The starting design was a 67-residue helical minibinder that lay with its first and third helices against Sjogren's syndrome scleroderma autoantigen 1 from the TACK group of archaea. All structures and binding outcomes here came from computation, and none was measured.

Target sequence, possibly one domain of the protein: MGQGRKDDVSRMVDLLRSGAVMLAETCPVCHTPLFKLKSGDVYCAACEKKVLIVKEGEAGEFKVLQLSTIMDLDRTIFAKLAELNDMIRHESDVDRLYELARCLIAWLEALDRVKKLKEDLS

Starting binder: ENLAAKFARGIKKAIKEIAKEDDEIEKDLEKLKEVEENDGDEEKADKLAKKIMKKIIKYFRRKKAQQ

Computed backbone of the complex, before any changes:
């Protein structure tokens, strides 16, 4: 018996049949509505991937992040830190060094936030 | 509990504003309820549920494009 690949719409309807709840938030990649499963997981049926909804700042604002993007961000940040390290090694101008130091601090803070998000996922 | 009730409950929070702005979705949800109560035709109900879902997806993508 031949099996066709189930499309996005069919998967979403099936999620509702199983008791999932459609959220007002959308997937940052495909912009379809997200679903909260009975397990508590947030899921994009079109991408077939888990999604993390994170509180941003003290005001309780929420931002939606695809899980696979979060898992790869530390590699990107480490690459940028390596580029900055090399630039700092070869820079002697005080004003440029100040700018590079500010950039370094920003990327180190980004790395810390990514680590915290990944810990929340485990 | 039938598909119409699960569908309505599942989308309630997400599309509260959509339902107010698009009467067509509300009409389709009522039709889905009627198909399940009167016909019991699961294939017809499934097709209508997919039609409703496509409209919801179009709304969210249109809303994103306006940002």
């Amino acid at each position: 018996m031949g099996q066709g690949r189930k499309d996005d719409v069919s998967r979403m309807v099936d999620l509702l049949r199983s008791g999932a709840v459609m959220l007002a938030e959308t997937c940052p990649v495909c912009h379809t509505p997200l679903f909260k499963l009975k397990s508590g997981d947030v899921y994009c049926a079109a991408c077939e991937k888990k999604v993390l909804i994170v509180k941003e700042g003290e005001a309780g604002e929420f931002k939606v992040l695809q899980l696979s993007t979060i898992m790869d961000l530390d590699r990107t940040i480490f690459a940028k830190l390596a580029e900055l390290n090399d630039m700092i090694r070869h820079e002697s101008d005080v004003d440029r060094l100040y700018e590079l130091a500010r950039c370094l601090i920003a990327w180190l803070e980004a790395l810390d936030r990514v680590k915290k998000l990944k810990e929340d996922l485990s | 509990e039938n598909l119409a009730a699960k569908f309505a409950r599942g989308i309630k929070k997400a599309i509260k504003e959509i339902a107010k702005e698009d009467d067509e979705i509300e009409k389709d949800l009522e039709k889905l309820k009627e198909v399940e109560e009167n016909d019991g035709d699961e294939e017809k109900a499934d097709k209508l549920a997919k039609k409703i879902m496509k409209k919801i997806i179009k709304y969210f993508r249109r809303k994103k494009a306006q940002q």

On helix 1, the binder's L3 and K6 met the target's R17, while F7, I11 and A14 covered target L16 and M22. Binder G10 made a backbone-to-backbone hydrogen bond with that same M22. Helix 3 ran from a salt bridge between its D46 and target R17, across the target's nonpolar V9, M12 and V13, to the target loop carrying T26, H31 and P33. Each mutant was built on the best design so far, the incumbent, and compared with it.

## Mutant 1

L3→E + D46→Q left predicted binding about unchanged. Binder Q46 replaced the salt bridge to target R17 with hydrogen bonds to target D14 and R17, while the binder's E3 and E42 both formed salt bridges with that arginine. The positive charge had apparently just changed partners, and the starting design remained the incumbent.

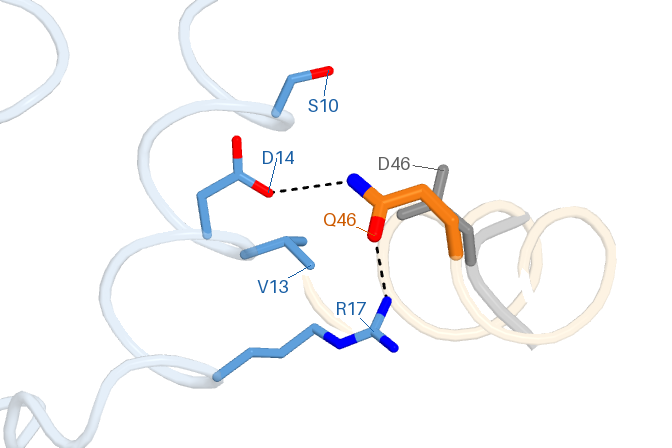
D46→Q near target S10, V13, D14 and R17, with the old side chain gray, the new one orange and target residues blue. Throughout, dashed lines are the polar contacts of just the one model drawn; only those that persist from model to model count as bonds in the text.

## Mutant 2

In the model, A14→F + I57→L + F60→T made the binder neither noticeably more nor less sticky. Binder F14 stayed on target M22, and L57 reached target P33 as well as M12. The smaller T60 kept target P33 but gave up A24 and T26, while binder I18 picked up A24. Gains and losses may have cancelled, and nothing was carried forward.

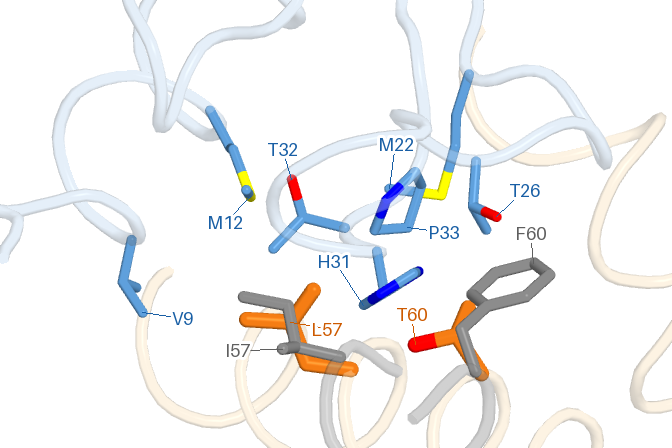
F60→T and I57→L with target M12, T26 and P33.

## Mutant 3

Next came I11→Y + K64→S, which appeared to leave modelled binding unaffected. Binder Y11 touched target M22 and P33 where isoleucine had touched L16 and M22, and S64 still met target H31. The binder's K6 and G10 lost their hydrogen bonds to the target backbone, which suggested that those bonds were dispensable or compensated here. The incumbent stayed.

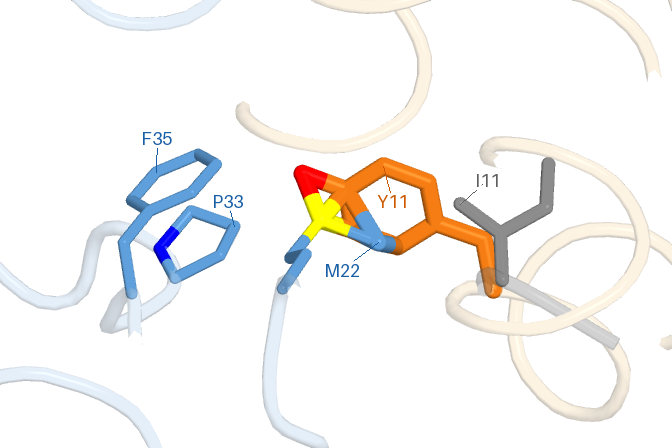
I11→Y beside target M22, P33 and F35, with the old binder laid onto the new pose.

## Mutant 4

Predicted binding for M53→E + I56→L was far weaker than for the incumbent. Binder M53 had sat among the target's V9, M12, V13, L16, M22 and F35, with binder I56 also against M22. The mutant could not be placed reliably on the target and was dropped. Burying a carboxylate among nonpolar side chains is expensive, so I would suspect E53 ahead of the conservative leucine, though the two were not separated.

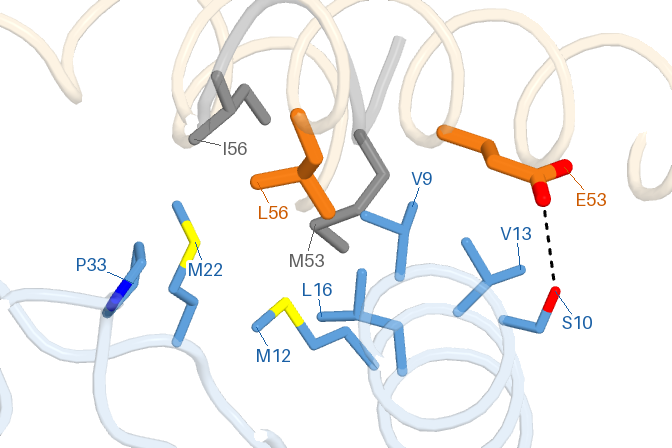
M53→E and I56→L among target V9, M12, V13, L16 and M22.

## Mutant 5

L3→I + G10→A + M53→N sharply weakened predicted binding and was discarded. With no trustworthy bound arrangement, only the old contacts offered clues. Asparagine is uncharged, but short and polar, so it probably filled the methionine's greasy site poorly. Alanine also added a methyl group where the binder's backbone had closely approached target M22, and isoleucine changed the shape presented to target R17. Any of these could have contributed.

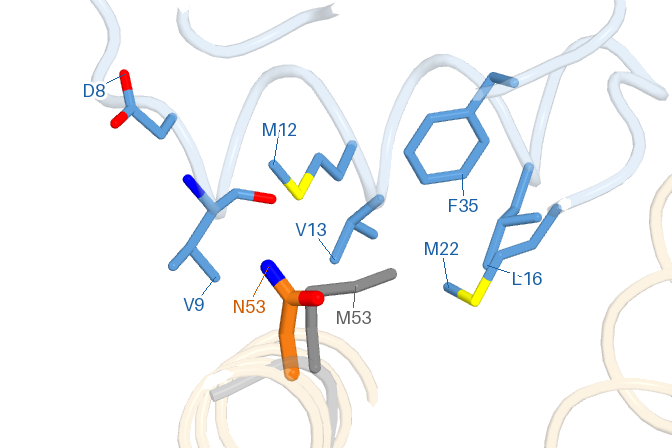
M53→N laid onto the earlier design's pose, with target V9, M12, L16, M22 and F35.

## Mutant 6

By the model's account, L3→I + I11→V + F60→L made the binder less sticky, so the incumbent stood. Binder I3 still rested on target R17, but V11 no longer reached target L16, and L60 lost target A24. The backbone hydrogen bond from binder G10 went too. Mutant 3 had tolerated losing both that bond and the L16 contact, so shrinking two nonpolar side chains at once seemed the likelier explanation.

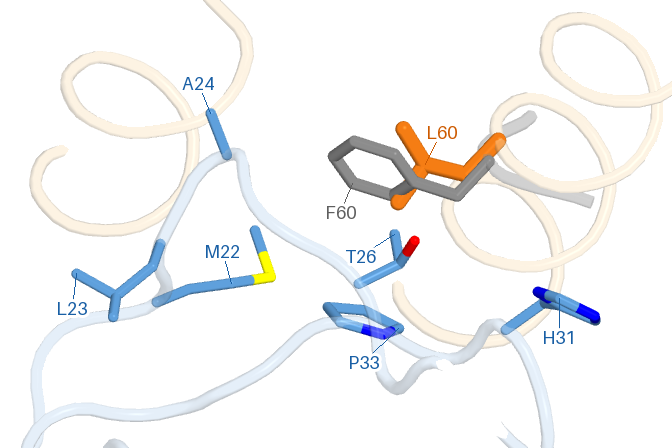
F60→L beside target A24, T26 and P33.

## Mutant 7

The combination F7→Q + M53→N + R61→I severely impaired modelled binding and was not kept. No dependable complex emerged. In the incumbent, binder F7 and M53 had both covered target L16, and R61 had hydrogen-bonded to the backbone of target C30. Two polar amides plausibly spoiled the nonpolar patch, and an isoleucine side chain could not donate the arginine's hydrogen bond.

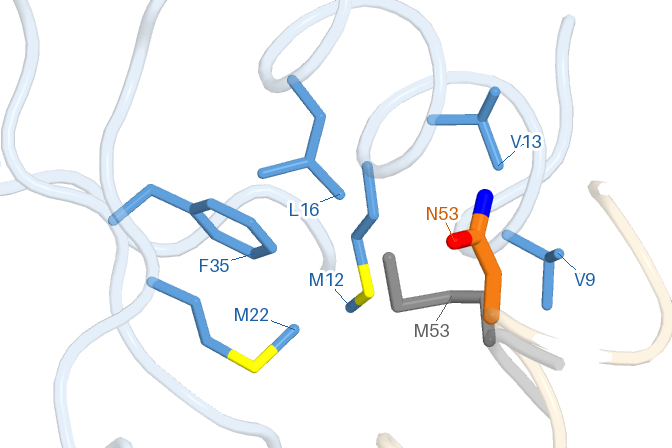
M53→N superimposed on the earlier design's pose, near target M12, V13, L16 and M22.

## Mutant 8

Computed binding for G10→L + K50→E + R61→A fell far below the incumbent's, which stayed in place. The model found no convincing way to seat this mutant. Leucine may have crowded the close backbone approach that glycine allowed. Binder K50 had also lain against target V9 and hydrogen-bonded to S10, and alanine removed the arginine that had reached target C30, so the blame could not be narrowed down.

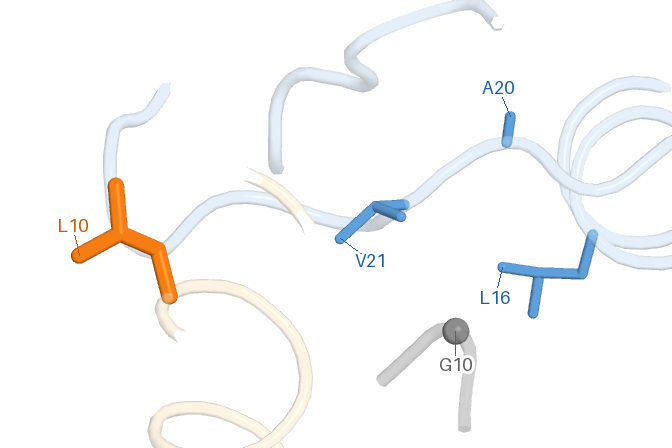
G10→L laid onto the earlier design's pose, beside target L16, A20 and V21.

## Mutant 9

K54→E + I57→Y + F60→A weakened predicted binding and was set aside. Binder E54 still touched target V9, and the bulky Y57 added target R5 and T32 to its M12 contact. Binder A60 kept only target P33, losing A24 and T26. The tyrosine's wider reach did not rescue the design, and its bulk, the missing phenyl ring or the charge reversal could each have been costly.

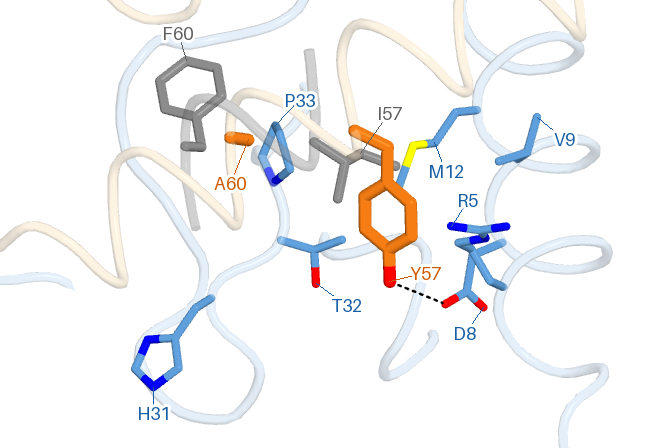
I57→Y and F60→A with target R5, M12, T32 and P33.

## Mutant 10

In the model, K31→R + K54→R made the binder stickier, and this mutant became the incumbent. Binder position 31, on helix 2, had no lasting contact with the target before or after. R54 leaned on target V9 just as lysine had, and binder M53 lost its contact with target F35. These contacts did not explain the gain, and neither arginine could be credited alone.

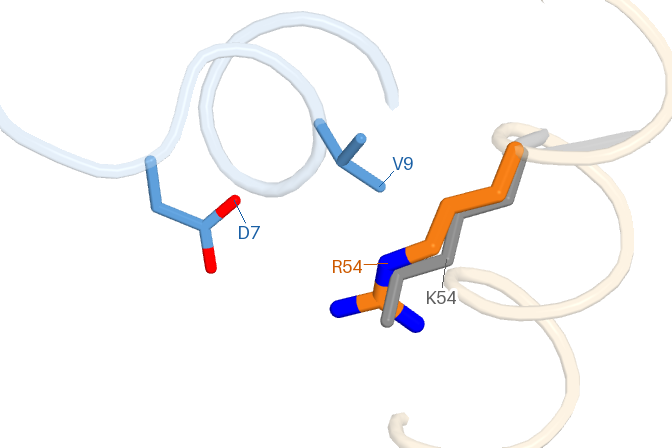
K54→R beside target D7 and V9.

## Mutant 11

The pair R54→K + I57→D greatly impaired modelled binding, leaving no reliable placement, and the incumbent was retained. Lysine merely restored a residue that the starting design had accommodated, though it may have surrendered some of the previous gain. Aspartate was the stronger suspect, since it put a charge where the binder's isoleucine had covered the nonpolar target M12.

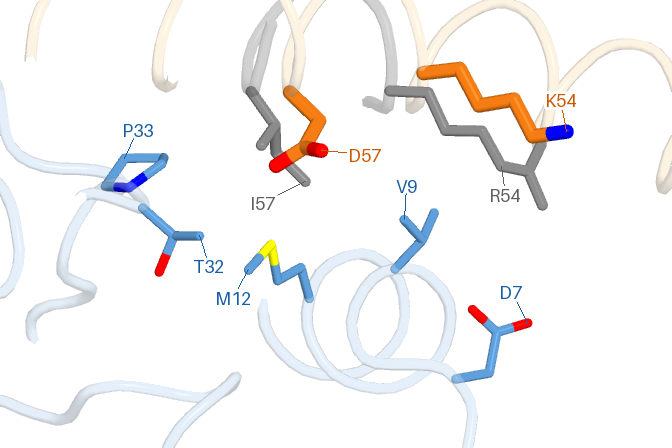
I57→D and R54→K laid onto the earlier design's pose, with target D7, V9, M12 and P33.

## Mutant 12

Predicted binding for E1→Q + D46→T + I57→V was stronger than for the incumbent, and all three substitutions were carried forward. Binder residue 1 made no persistent target contact in either form. T46 hydrogen-bonded to target R17 in place of the salt bridge, and V57 kept a nonpolar surface against target M12, while binder M53 lost touch with target V13. A salt bridge from position 46 seemed unnecessary, but the contacts left the source of the improvement unclear.

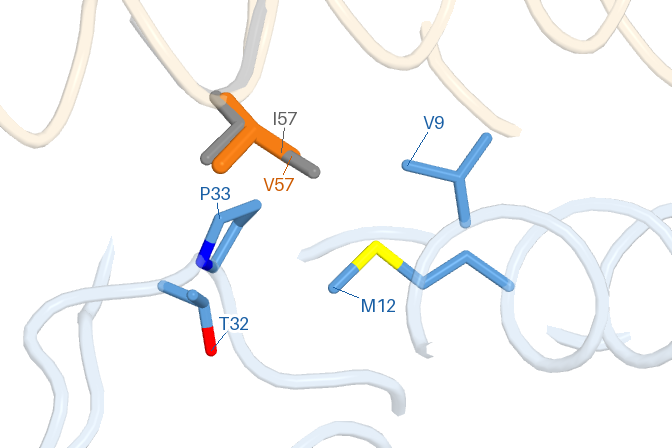
I57→V near target V9, M12, T32 and P33.

## Mutant 13

K64→A strengthened predicted binding and joined the incumbent. As a lone substitution, it could take the credit. Near the end of binder helix 3, alanine touched target H31 as lysine had. Its preference for helices, or the removal of a long, flexible, charged side chain, may have helped. Serine had brought no gain in mutant 3, but it favors helices less and had arrived with another substitution.

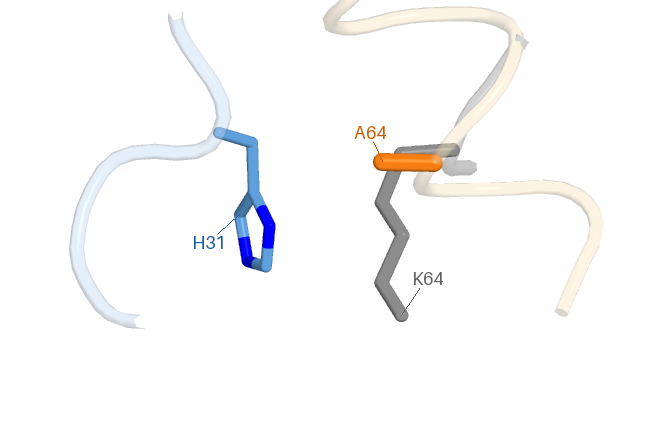
K64→A next to target H31.

## Mutant 14

As modelled, I11→T + I56→V left the binder about as sticky as before and was not adopted. Binder T11 still met target L16 and M22, and V56 still met M22. Both replacements are beta-branched like isoleucine, which may have preserved enough of the local shape.

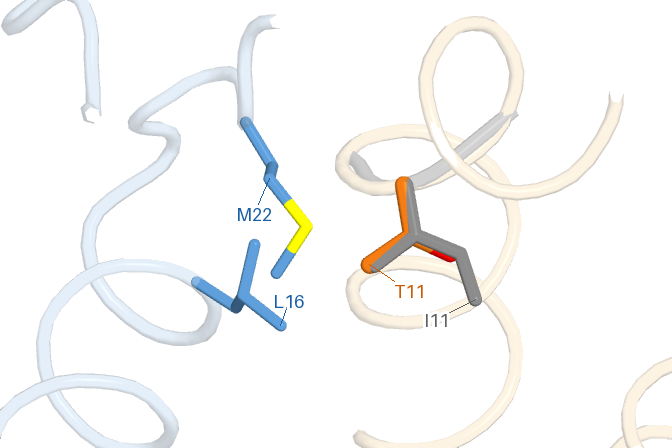
I11→T beside target L16 and M22.

## Mutant 15

Here the substitutions were A14→L + F60→M, and they impaired computed binding, so the incumbent held. Binder A14 had by now been touching target M22 and L23, and leucine added A24. M60 likewise added target A24 to the T26 and P33 contacts of the phenylalanine, and the binder's M53 and V57 gained neighbors too. The extra contacts did not account for the decline, though a flexible methionine may have suited this loop less well than a rigid ring.

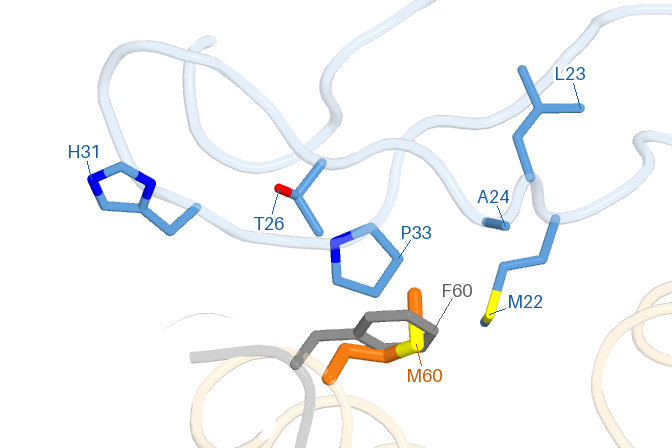
F60→M with target A24, T26, H31 and P33.

## Mutant 16

Predicted binding for K13→E + A14→L + F60→M was weaker than for the incumbent, and it was not kept. Binder position 13 had no regular target partner as either residue. This time L14 lost the contacts that alanine had made with target M22 and L23, while M60 again reached target A24, T26 and P33. The repeated decline cast suspicion on the shared pair of substitutions without distinguishing between them.

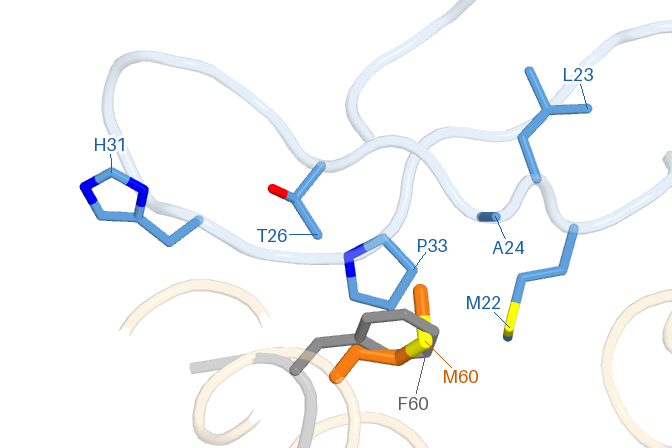
F60→M near target M22, L23, A24, T26 and P33.

## The overall best and what the target favored

The best design was mutant 13, carrying E1→Q + K31→R + D46→T + K54→R + I57→V + K64→A. Its predicted binding was far better than that of the start, and its interface was modelled with confidence.

Final binder: QNLAAKFARGIKKAIKEIAKEDDEIEKDLERLKEVEENDGDEEKATKLAKKIMRKIVKYFRRKAAQQ

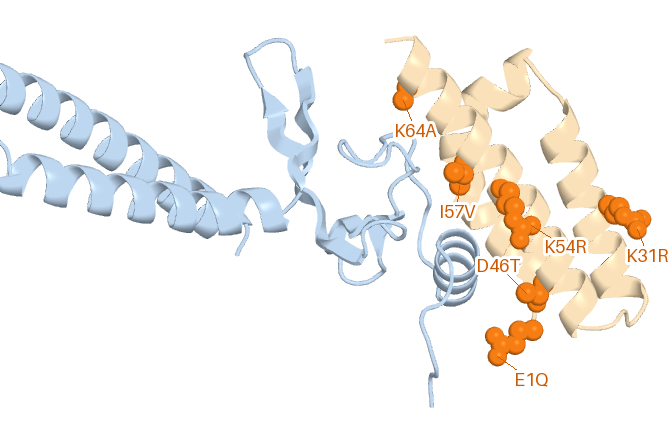
The whole final complex, with the target pale blue, the binder pale orange and side chains that differ from the start as orange spheres.

The predictions favored a nonpolar center over the target's V9, M12, L16 and M22, built from binder M53 with F7, I11, I56 and V57 around it. Every mutant with a polar or charged residue at 53, or aspartate at 57, fared far worse. So did both that enlarged binder G10, although all of these carried other substitutions. Position 57 accepted isoleucine, leucine or valine, and positions 11 and 56 allowed some variation.

At the edges, the favored binder met target R17 with a salt bridge from E42 and hydrogen bonds from T46 and K6. It kept K50 against target S10, R54 against V9 and R61 on the backbone of C30, and placed a small alanine at 64 beside target H31. Phenylalanine at binder position 60 looked safest against target T26 and P33, since its replacements accompanied weaker predicted binding in all but one threonine-containing mutant, which broke even. Overall, the predictions favored keeping glycine at the close backbone approach, keeping charge out of the center, and not treating extra contacts as a gain in themselves.